# Side-chain swaps in a minibinder against a TIGR02757 family protein

The target was a bacterial TIGR02757 family protein, possibly a single domain of it: MIKKLLDEQSGIKNTIDNLYSHPDPLQVVYDNINSKDIEFIALICALFAYGNAGAIVKFLKKLDFTLLNKSDEEIRQINHKYRFQNERDVAEIFISLKRFKEKSSIKDFSHKIYKTSKNNKILEVIQALIAEIYSLNDYRSDGYEFFFSKVNNTSAYKRYCMYYRWMVRNDNLDLGLFNEISPADLLMPLDTHTHKMGLMLGLIKRKQADQKCMLELSKALKNFCNEDPLKYDFALYRISQTNDENSLQELIKNARN

The starting binder had 63 residues: SEEEREEQIVNIADLVMIQLTRNPGLTEEELKEKAREFMKKEYGIDASEETVDEVISEVFDML

Co-folded model of the target and the binder:
């Protein structure tokens, strides 16, 4: 049974020990767990979470998160870039999040929208968060626009979905800092790994990795665990990350028997 | 070298991603053509279909 496989694998993999066994941006969040700015640090870590996981972690470890408490001029001295996001793009997202922090916590902002939302609650929270951060800075560039998932208006918002998984779910992996949002309402961060696993396990049929596909996968996992569908996210990612194609096929074959 | 080839693929994927950001309506085939053009412009390489496919795969990994 596929559910049995996923329950077993999430039980094994949803741990801090497994988190540190291979590169993952959540490691950098845990490195900063005692910071009073943890919810903003976690969002920065999520927003750069594209491309190779090792490269992501290496880049994030170079960042000085105390800059969230410094002047704009000090922040603009950041001399680190990642992929097509240049040093100025990196500085300006720090500045935007500093300005957000001066107005509200992300926790309180998110809860306010969540409690009044009627449909796809976490999607409305994500869209509102994006709009608010975008409004706080008039800086524009190709790299800066990428922070806001504006590449495709049918976006699955994978980096933001991952952020809310980290902040909302509470177990030996996820942080549980946003305790006023139910894990039942979370949406899957649809990336290459979870999309591949969803297709291979028969949880989804849609070949386009868009918002509709993300909703299909999220619904399939709710059928396995209505109260906490994202308990399976990290395990799906880790299985795909750590197994070659033959090993994945064998794992799935054994689970169906 | 294989390391140099992988770096080229990532760099071209970033250039293609910028084009997709500016024009979200670009098709997969148009993105492939952008990849070929950038590979030629930046490295002087006439990219194989395999290399173009790897660039496009990297672009989709970022979405």
């Amino acid at each position: 049974m596929i559910k049995k496989l996923l329950d077993e694998q999430s039980g094994i993999k949803n741990t801090i020990d497994n988190l540190y066994s291979h590169p993952d941006p959540l490691q950098v969040v845990y490195d900063n767990i005692n910071s009073k700015d943890i919810e903003f640090i976690a969002l920065i870590c999520a927003l750069f979470a594209y491309g190779n996981a090792g490269a992501i972690v290496k880049f994030l470890k170079k960042l000085d998160f105390t800059l969230l408490n410094k002047s704009d001029e000090e922040i603009r001295q950041i001399n680190h870039k990642y992929r097509f996001q240049n040093e100025r793009d990196v500085a300006e997202i720090f500045i935007s999040l500093k300005r957000f922090k001066e107005k509200s916590s992300i926790k309180d902002f998110s809860h306010k929208i969540y409690k009044t939302s009627k449909n796809n609650k976490i999607l409305e929270v994500i869209q509102a968060l994006i709009a608010e951060i975008y409004s706080l800075n008039d800086y524009r560039s190709d790299g800066y626009e990428f922070f806001f998932s504006k590449v495709n208006n049918t976006s699955a918002y994978k980096r933001y979905c991952m952020y809310y998984r980290w902040m909302v779910r509470n177990d030996n992996l996820d942080l549980g800092l946003f305790n006023e949002i139910s894990p039942a309402d979370l949406l899957m961060p649809l990336d290459t790994h979870t999309h591949k696993m969803g297709l291979m396990l028969g949880l989804i049929k849609r070949k386009q990795a868009d918002q509709k596909c993300m909703l299909e996968l999220s619904k399939a996992l709710k059928n396995f665990c209505n109260e906490d569908p994202l308990k399976y996210d990290f395990a799906l990612y880790r299985i795909s990350q750590t197994n070659d194609e033959n090993s994945l096929q064998e794992l799935i074959k054994n689970a169906r028997n | 070298s294989e390391e140099e080839r992988e770096e080229q693929i990532v760099n071209i994927a970033d250039l293609v991603m910028i084009q997709l950001t500016r024009n979200p309506g670009l098709t997969e085939e148009e993105l492939k053509e952008k990849a070929r053009e950038f590979m030629k412009k930046e490295y002087g390489i006439d990219a194989s279909e395999e290399t173009v496919d790897e660039v496009i795969s990297e672009v989709f990994d970022m979405l």

No binder here was made or assayed, and all structures and binding effects are predictions.

The target site combined aromatic residues (Y50, F84, F146) and V151 with charged and polar ones, including R83, D142, K158 and T192. From the binder's first helix, V10, M17, I18 and L20 supplied nonpolar contacts, while D14 and R22 formed salt bridges with target R83 and D142, respectively. Binder E58, D61 and M62 approached from the third helix, and P24 and L63 from loops. Each design was built on the running best, initially the starting binder.

## 1. E58S and D61F

The predicted binding outcome for E58S with D61F, compared with the running best, was a large loss. Binder E58 had formed a salt bridge with target R83, and binder D61 had hydrogen-bonded to target T192 and, through its backbone, to K158. Serine lacks the charge and phenylalanine the polar side chain, so either swap could have hurt. No reliable placement was found for the variant, and it was dropped.

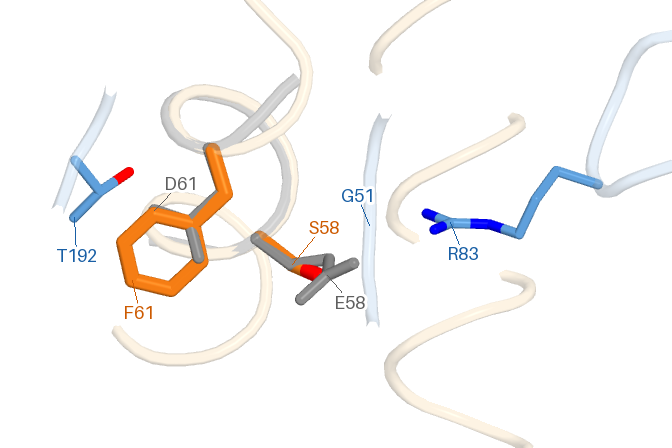
E58S and D61F, laid onto the earlier pose near target G51, R83 and T192, with old side chains gray, new ones orange and target residues blue. Each close-up shows one of several predicted models, with close polar atoms joined by dashes; some don't hold up in repeat predictions, and the text doesn't count them.

## 2. E58Q and M62Y

In the presence of E58Q and M62Y, predicted binding appeared greatly diminished. Glutamine kept the length of binder E58 but removed the charge facing target R83. Binder M62 had nestled against target Y50, F84 and F146, where a rigid tyrosine may fit less well than flexible methionine. The complex could not be modelled with confidence, and the two effects could not be separated.

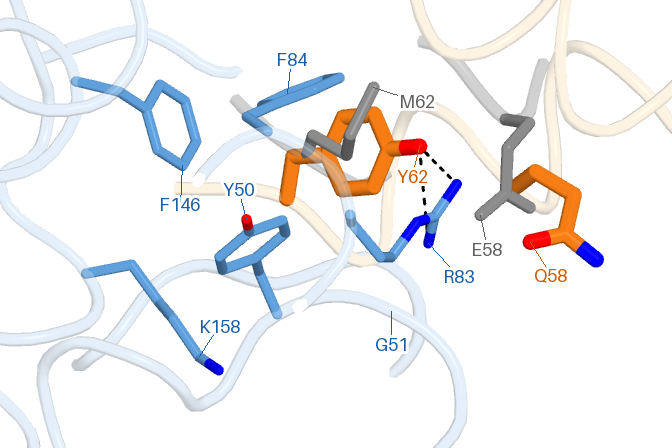
E58Q and M62Y near target Y50, R83, F84 and F146.

## 3. D14P

D14P, within the binder's first helix, strongly disfavored binding in the prediction. The aspartate had rested against target R83 and F84, pairing with the arginine's charge and hydrogen-bonding to the F84 backbone. Proline can make neither polar interaction and also tends to break helices. Both effects may explain why no dependable pose emerged.

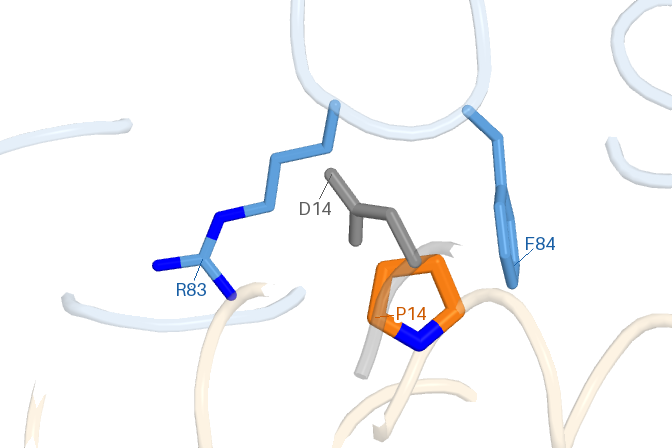
D14P beside target R83 and F84.

## 4. T21S and D61F

For the T21S and D61F variant, the interface was predicted to bind far worse. Binder T21 had only grazed target D142, E145 and V151, whereas D61 had been hydrogen-bonded to target T192. The binder's position again became uncertain. Sharing D61F with design 1 made that swap the likelier cause, although it was never tried alone.

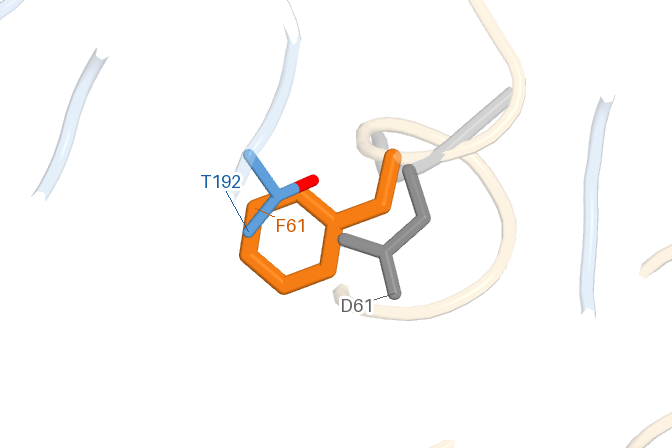
D61F, laid onto the earlier pose, beside target T192.

## 5. K34Y

In the K34Y variant, predicted recognition of the target was improved over the running best. Neither lysine nor tyrosine at this position in the binder's second helix touched the target consistently, so contacts did not explain the gain. An effect on the binder's own fold was possible. K34Y was carried forward.

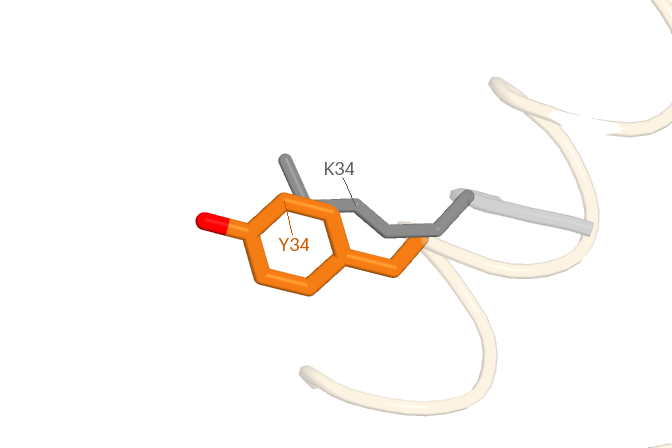
K34Y, with no target residue close enough to draw.

## 6. T21I and E54A

The T21I and E54A variant was predicted to engage the target more strongly than the running best did. Where threonine had made only glancing contact, binder I21 settled against target F84, D142, F146 and V151. Exchanging a hydroxyl for more hydrocarbon plausibly filled this largely nonpolar patch. Binder position 54, in the third helix, stayed clear of the target before and after. The contacts pointed to T21I, but its contribution was not isolated, and both swaps were kept.

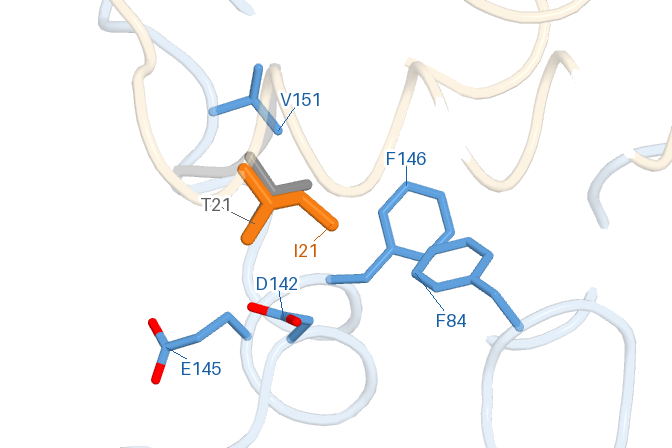
T21I among target F84, D142, E145, F146 and V151.

## 7. E6Q, N11H and F60L

Against the running best, the computed binding outcome for E6Q, N11H and F60L was a gain. Binder positions 6 and 11 lay in the first helix and position 60 in the third. None held a lasting contact with the target in either form, leaving the improvement unexplained. The swaps passed together into the running best.

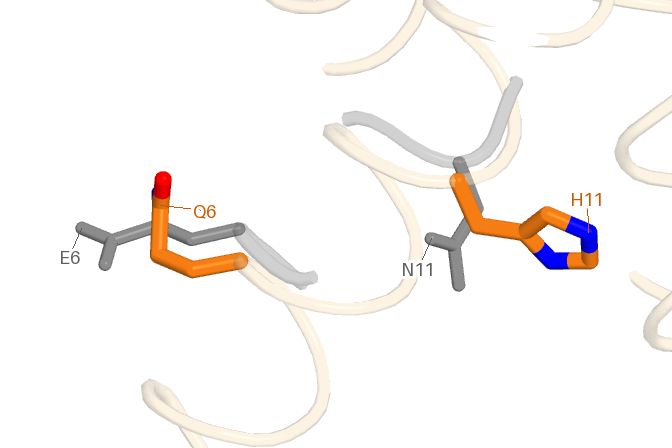
E6Q and N11H, with no target residue near enough to show.

## 8. I18E and P24H

With I18E and P24H present, modelled binding appeared sharply diminished. Binder I18 had lain against target F84 and D142, but glutamate only brushed F84, perhaps disfavored by the aromatic surface and the acidic neighbor. In the binder's loop, H24 retained proline's contact with target V151 and added a hydrogen bond to the K150 backbone.

Elsewhere, binder E28 gained a hydrogen bond to target Q208, but binder D61 came near the like charge of target D191. Binder V10 and D14 stopped packing against target R83, and D14 lost its bond to the F84 backbone. The new hydrogen bonds evidently did not compensate, and both swaps were discarded.

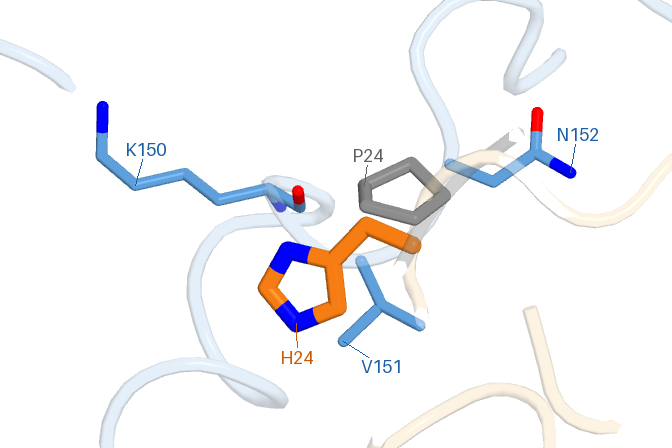
P24H near target K150, V151 and N152.

## 9. D14E and I18V

D14E and I18V, both in the first helix, heavily disfavored predicted binding. Glutamate preserved the charge of binder D14 but lengthened its reach toward target R83 and F84. Valine shortened the side chain that had covered target F84 and D142. No trustworthy pose remained, suggesting that exact size mattered at one or both positions.

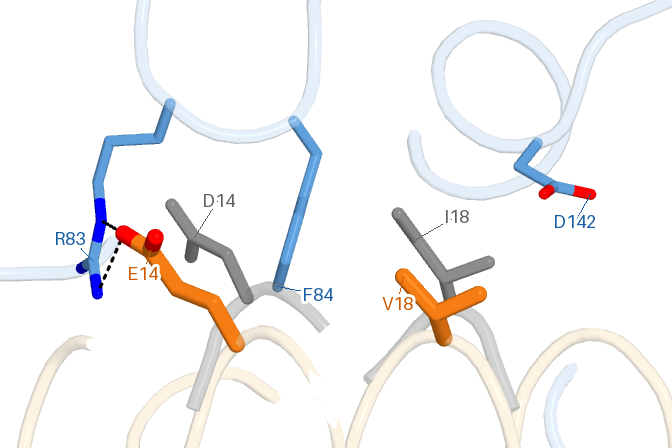
D14E and I18V facing target R83, F84 and D142.

## 10. M62F

For the M62F variant, the modelled interface bound far worse. Binder F62 still touched target Y50 and F146 but lost methionine's contact with F84. Binder L20 and L63 also parted from target V151, and binder D14 lost its hydrogen bond to the target F84 backbone. Since both side chains are nonpolar, this single swap suggested a problem of shape, with the stiff ring disturbing the surrounding fit.

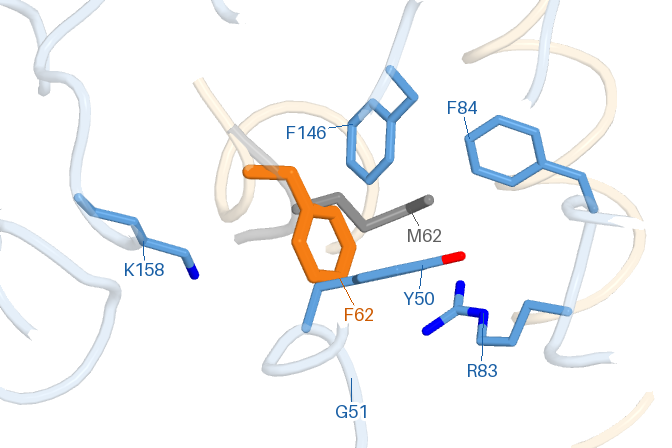
M62F among target Y50, F84 and F146.

## 11. E58D and D61G

In the E58D and D61G variant, predicted recognition was poorer than in the running best. Binder D58 preserved the salt bridge with target R83. G61 kept the backbone hydrogen bond to target K158 but gave up aspartate's packing and hydrogen bonds at T192. Binder M62 also lost touch with target F84 and F146, possibly because glycine loosened the end of the helix. The retained salt bridge may have limited the damage, but neither swap was kept.

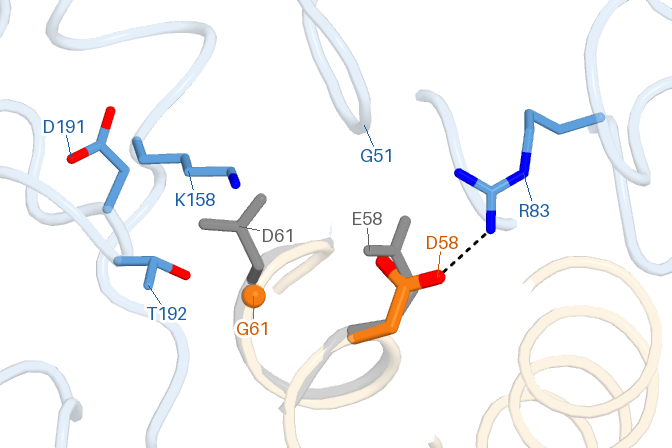
E58D and D61G near target R83, K158, D191 and T192.

## 12. M17Q and L63Q

The M17Q and L63Q variant was expected to engage the target less strongly than the running best did. Binder Q17 still lay against target F84 and F146, though an amide suits that surface less well than methionine. At the binder's C-terminus, Q63 left target V151 and merely skimmed S155 and K158. Binder L20 lost V151 too, so reduced nonpolar burial was a plausible cause.

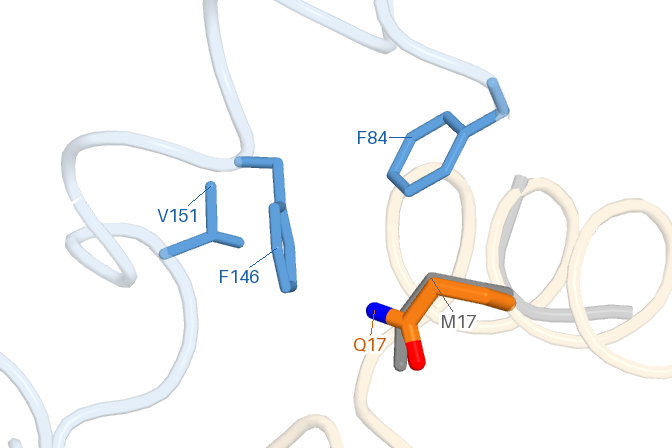
M17Q near target F84, F146 and V151.

## 13. S57E

The predicted binding outcome for S57E, with the running best as the point of comparison, was roughly a wash. Although adjacent to binder E58 in the third helix, neither the serine nor the glutamate made persistent contact with the target. The added charge apparently found no partner there, and S57 was retained.

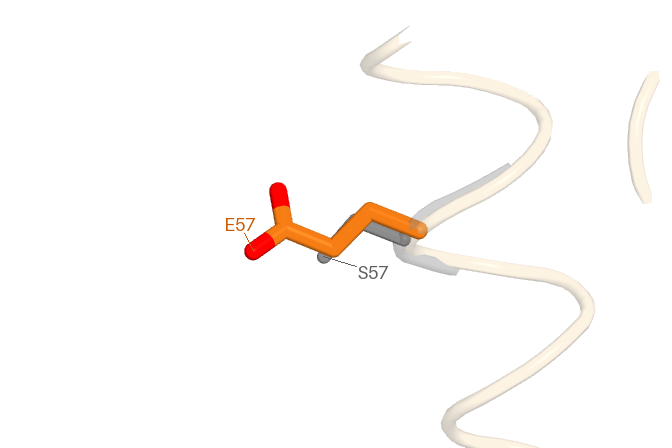
S57E, with no target residue within drawing range.

## 14. D61N, M62H and L63M

In the presence of D61N, M62H and L63M, computed binding appeared much diminished. Binder N61 still touched target T192 but made none of aspartate's hydrogen bonds. H62 left methionine's aromatic cluster for faint contact with target Y50 and G51, and M63 met target F146 instead of V151. The whole pose shifted, and binder I21 and R22 no longer pressed against target D142. The C-terminal residues seemed to help position the binder, though no single swap could be blamed.

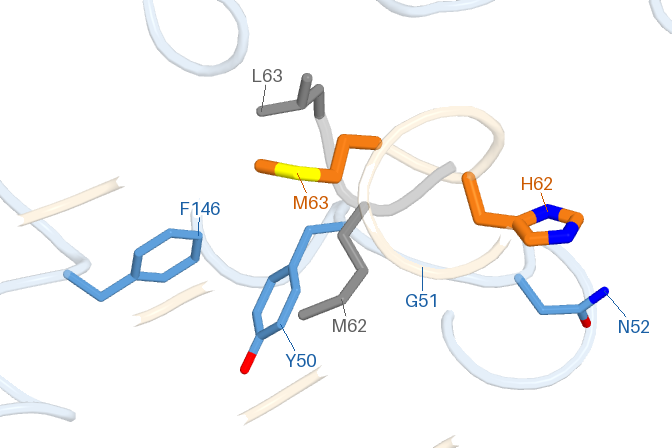
M62H and L63M near target Y50, G51, N52 and F146, with the old binder laid onto the new pose.

## 15. A13V and D14H

A13V and D14H, neighbors in the first helix, were predicted to disfavor binding severely. Binder A13 had made no regular target contact, but histidine removed the carboxylate that D14 had offered to target R83. The variant had no convincing placement. That fitted a need for aspartate here, although valine's weaker helix preference may have contributed.

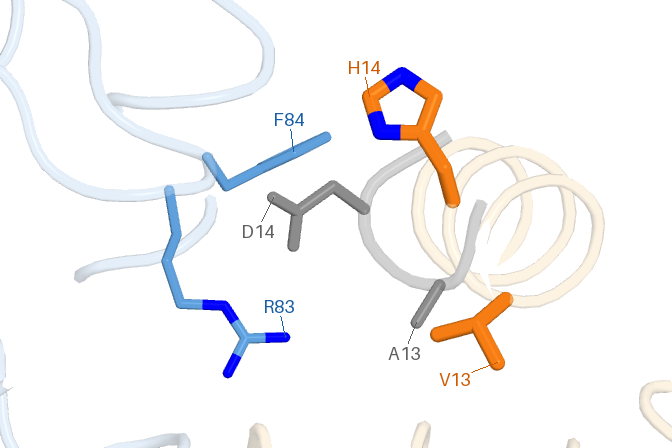
A13V and D14H near target R83 and F84.

## 16. E58P

For the E58P variant, the interface was computed to bind far worse, and its pose was unresolved. Proline removed the binder's salt bridge from position 58 to target R83 and probably distorted the third helix just ahead of D61 and M62. The running best was unchanged.

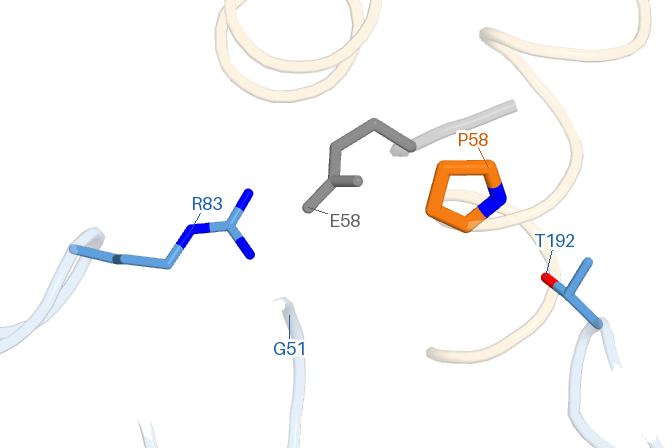
E58P near target G51, R83 and T192.

## The resulting binder

The overall best was design 7, carrying E6Q, N11H, T21I, K34Y, E54A and F60L: SEEERQEQIVHIADLVMIQLIRNPGLTEEELKEYAREFMKKEYGIDASEETVDAVISEVLDML

It was predicted to bind far better than the starting binder, with a confidently modelled interface. Of its new residues, only I21 touched the target steadily, at F84, D142 and F146; the V151 contact seen in design 6 was no longer evident.

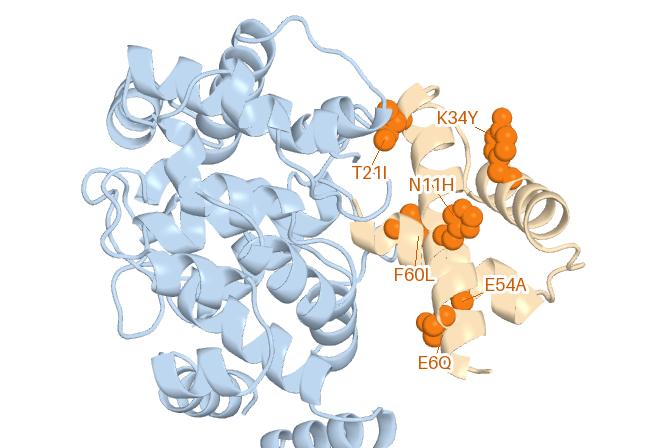
The final complex, with the target pale blue, the binder pale orange and side chains that differ from the start as orange spheres.

## What the target wants from a binder

The predictions favored acidic side chains facing target R83, with aspartate at binder position 14 and glutamate at 58. Aspartate at 58 also made the salt bridge, though in a weaker design. Binder D61 suited the polar contacts at target T192, and binder R22, never varied, paired with target D142.

Over target F84 and F146, the predictions favored aliphatic or flexible nonpolar side chains: binder M17, I18, I21 and M62. Binder L20, P24 and L63 covered target V151, while binder V10 lay along target R83.

The changes to avoid were proline at binder position 14 or 58 and phenylalanine at 62. On the less direct evidence of combined swaps, the predictions also disfavored other rings at 62, any tested replacement of D14 or D61, loss of the charge at 58, and polar residues at 17, 18 or 63.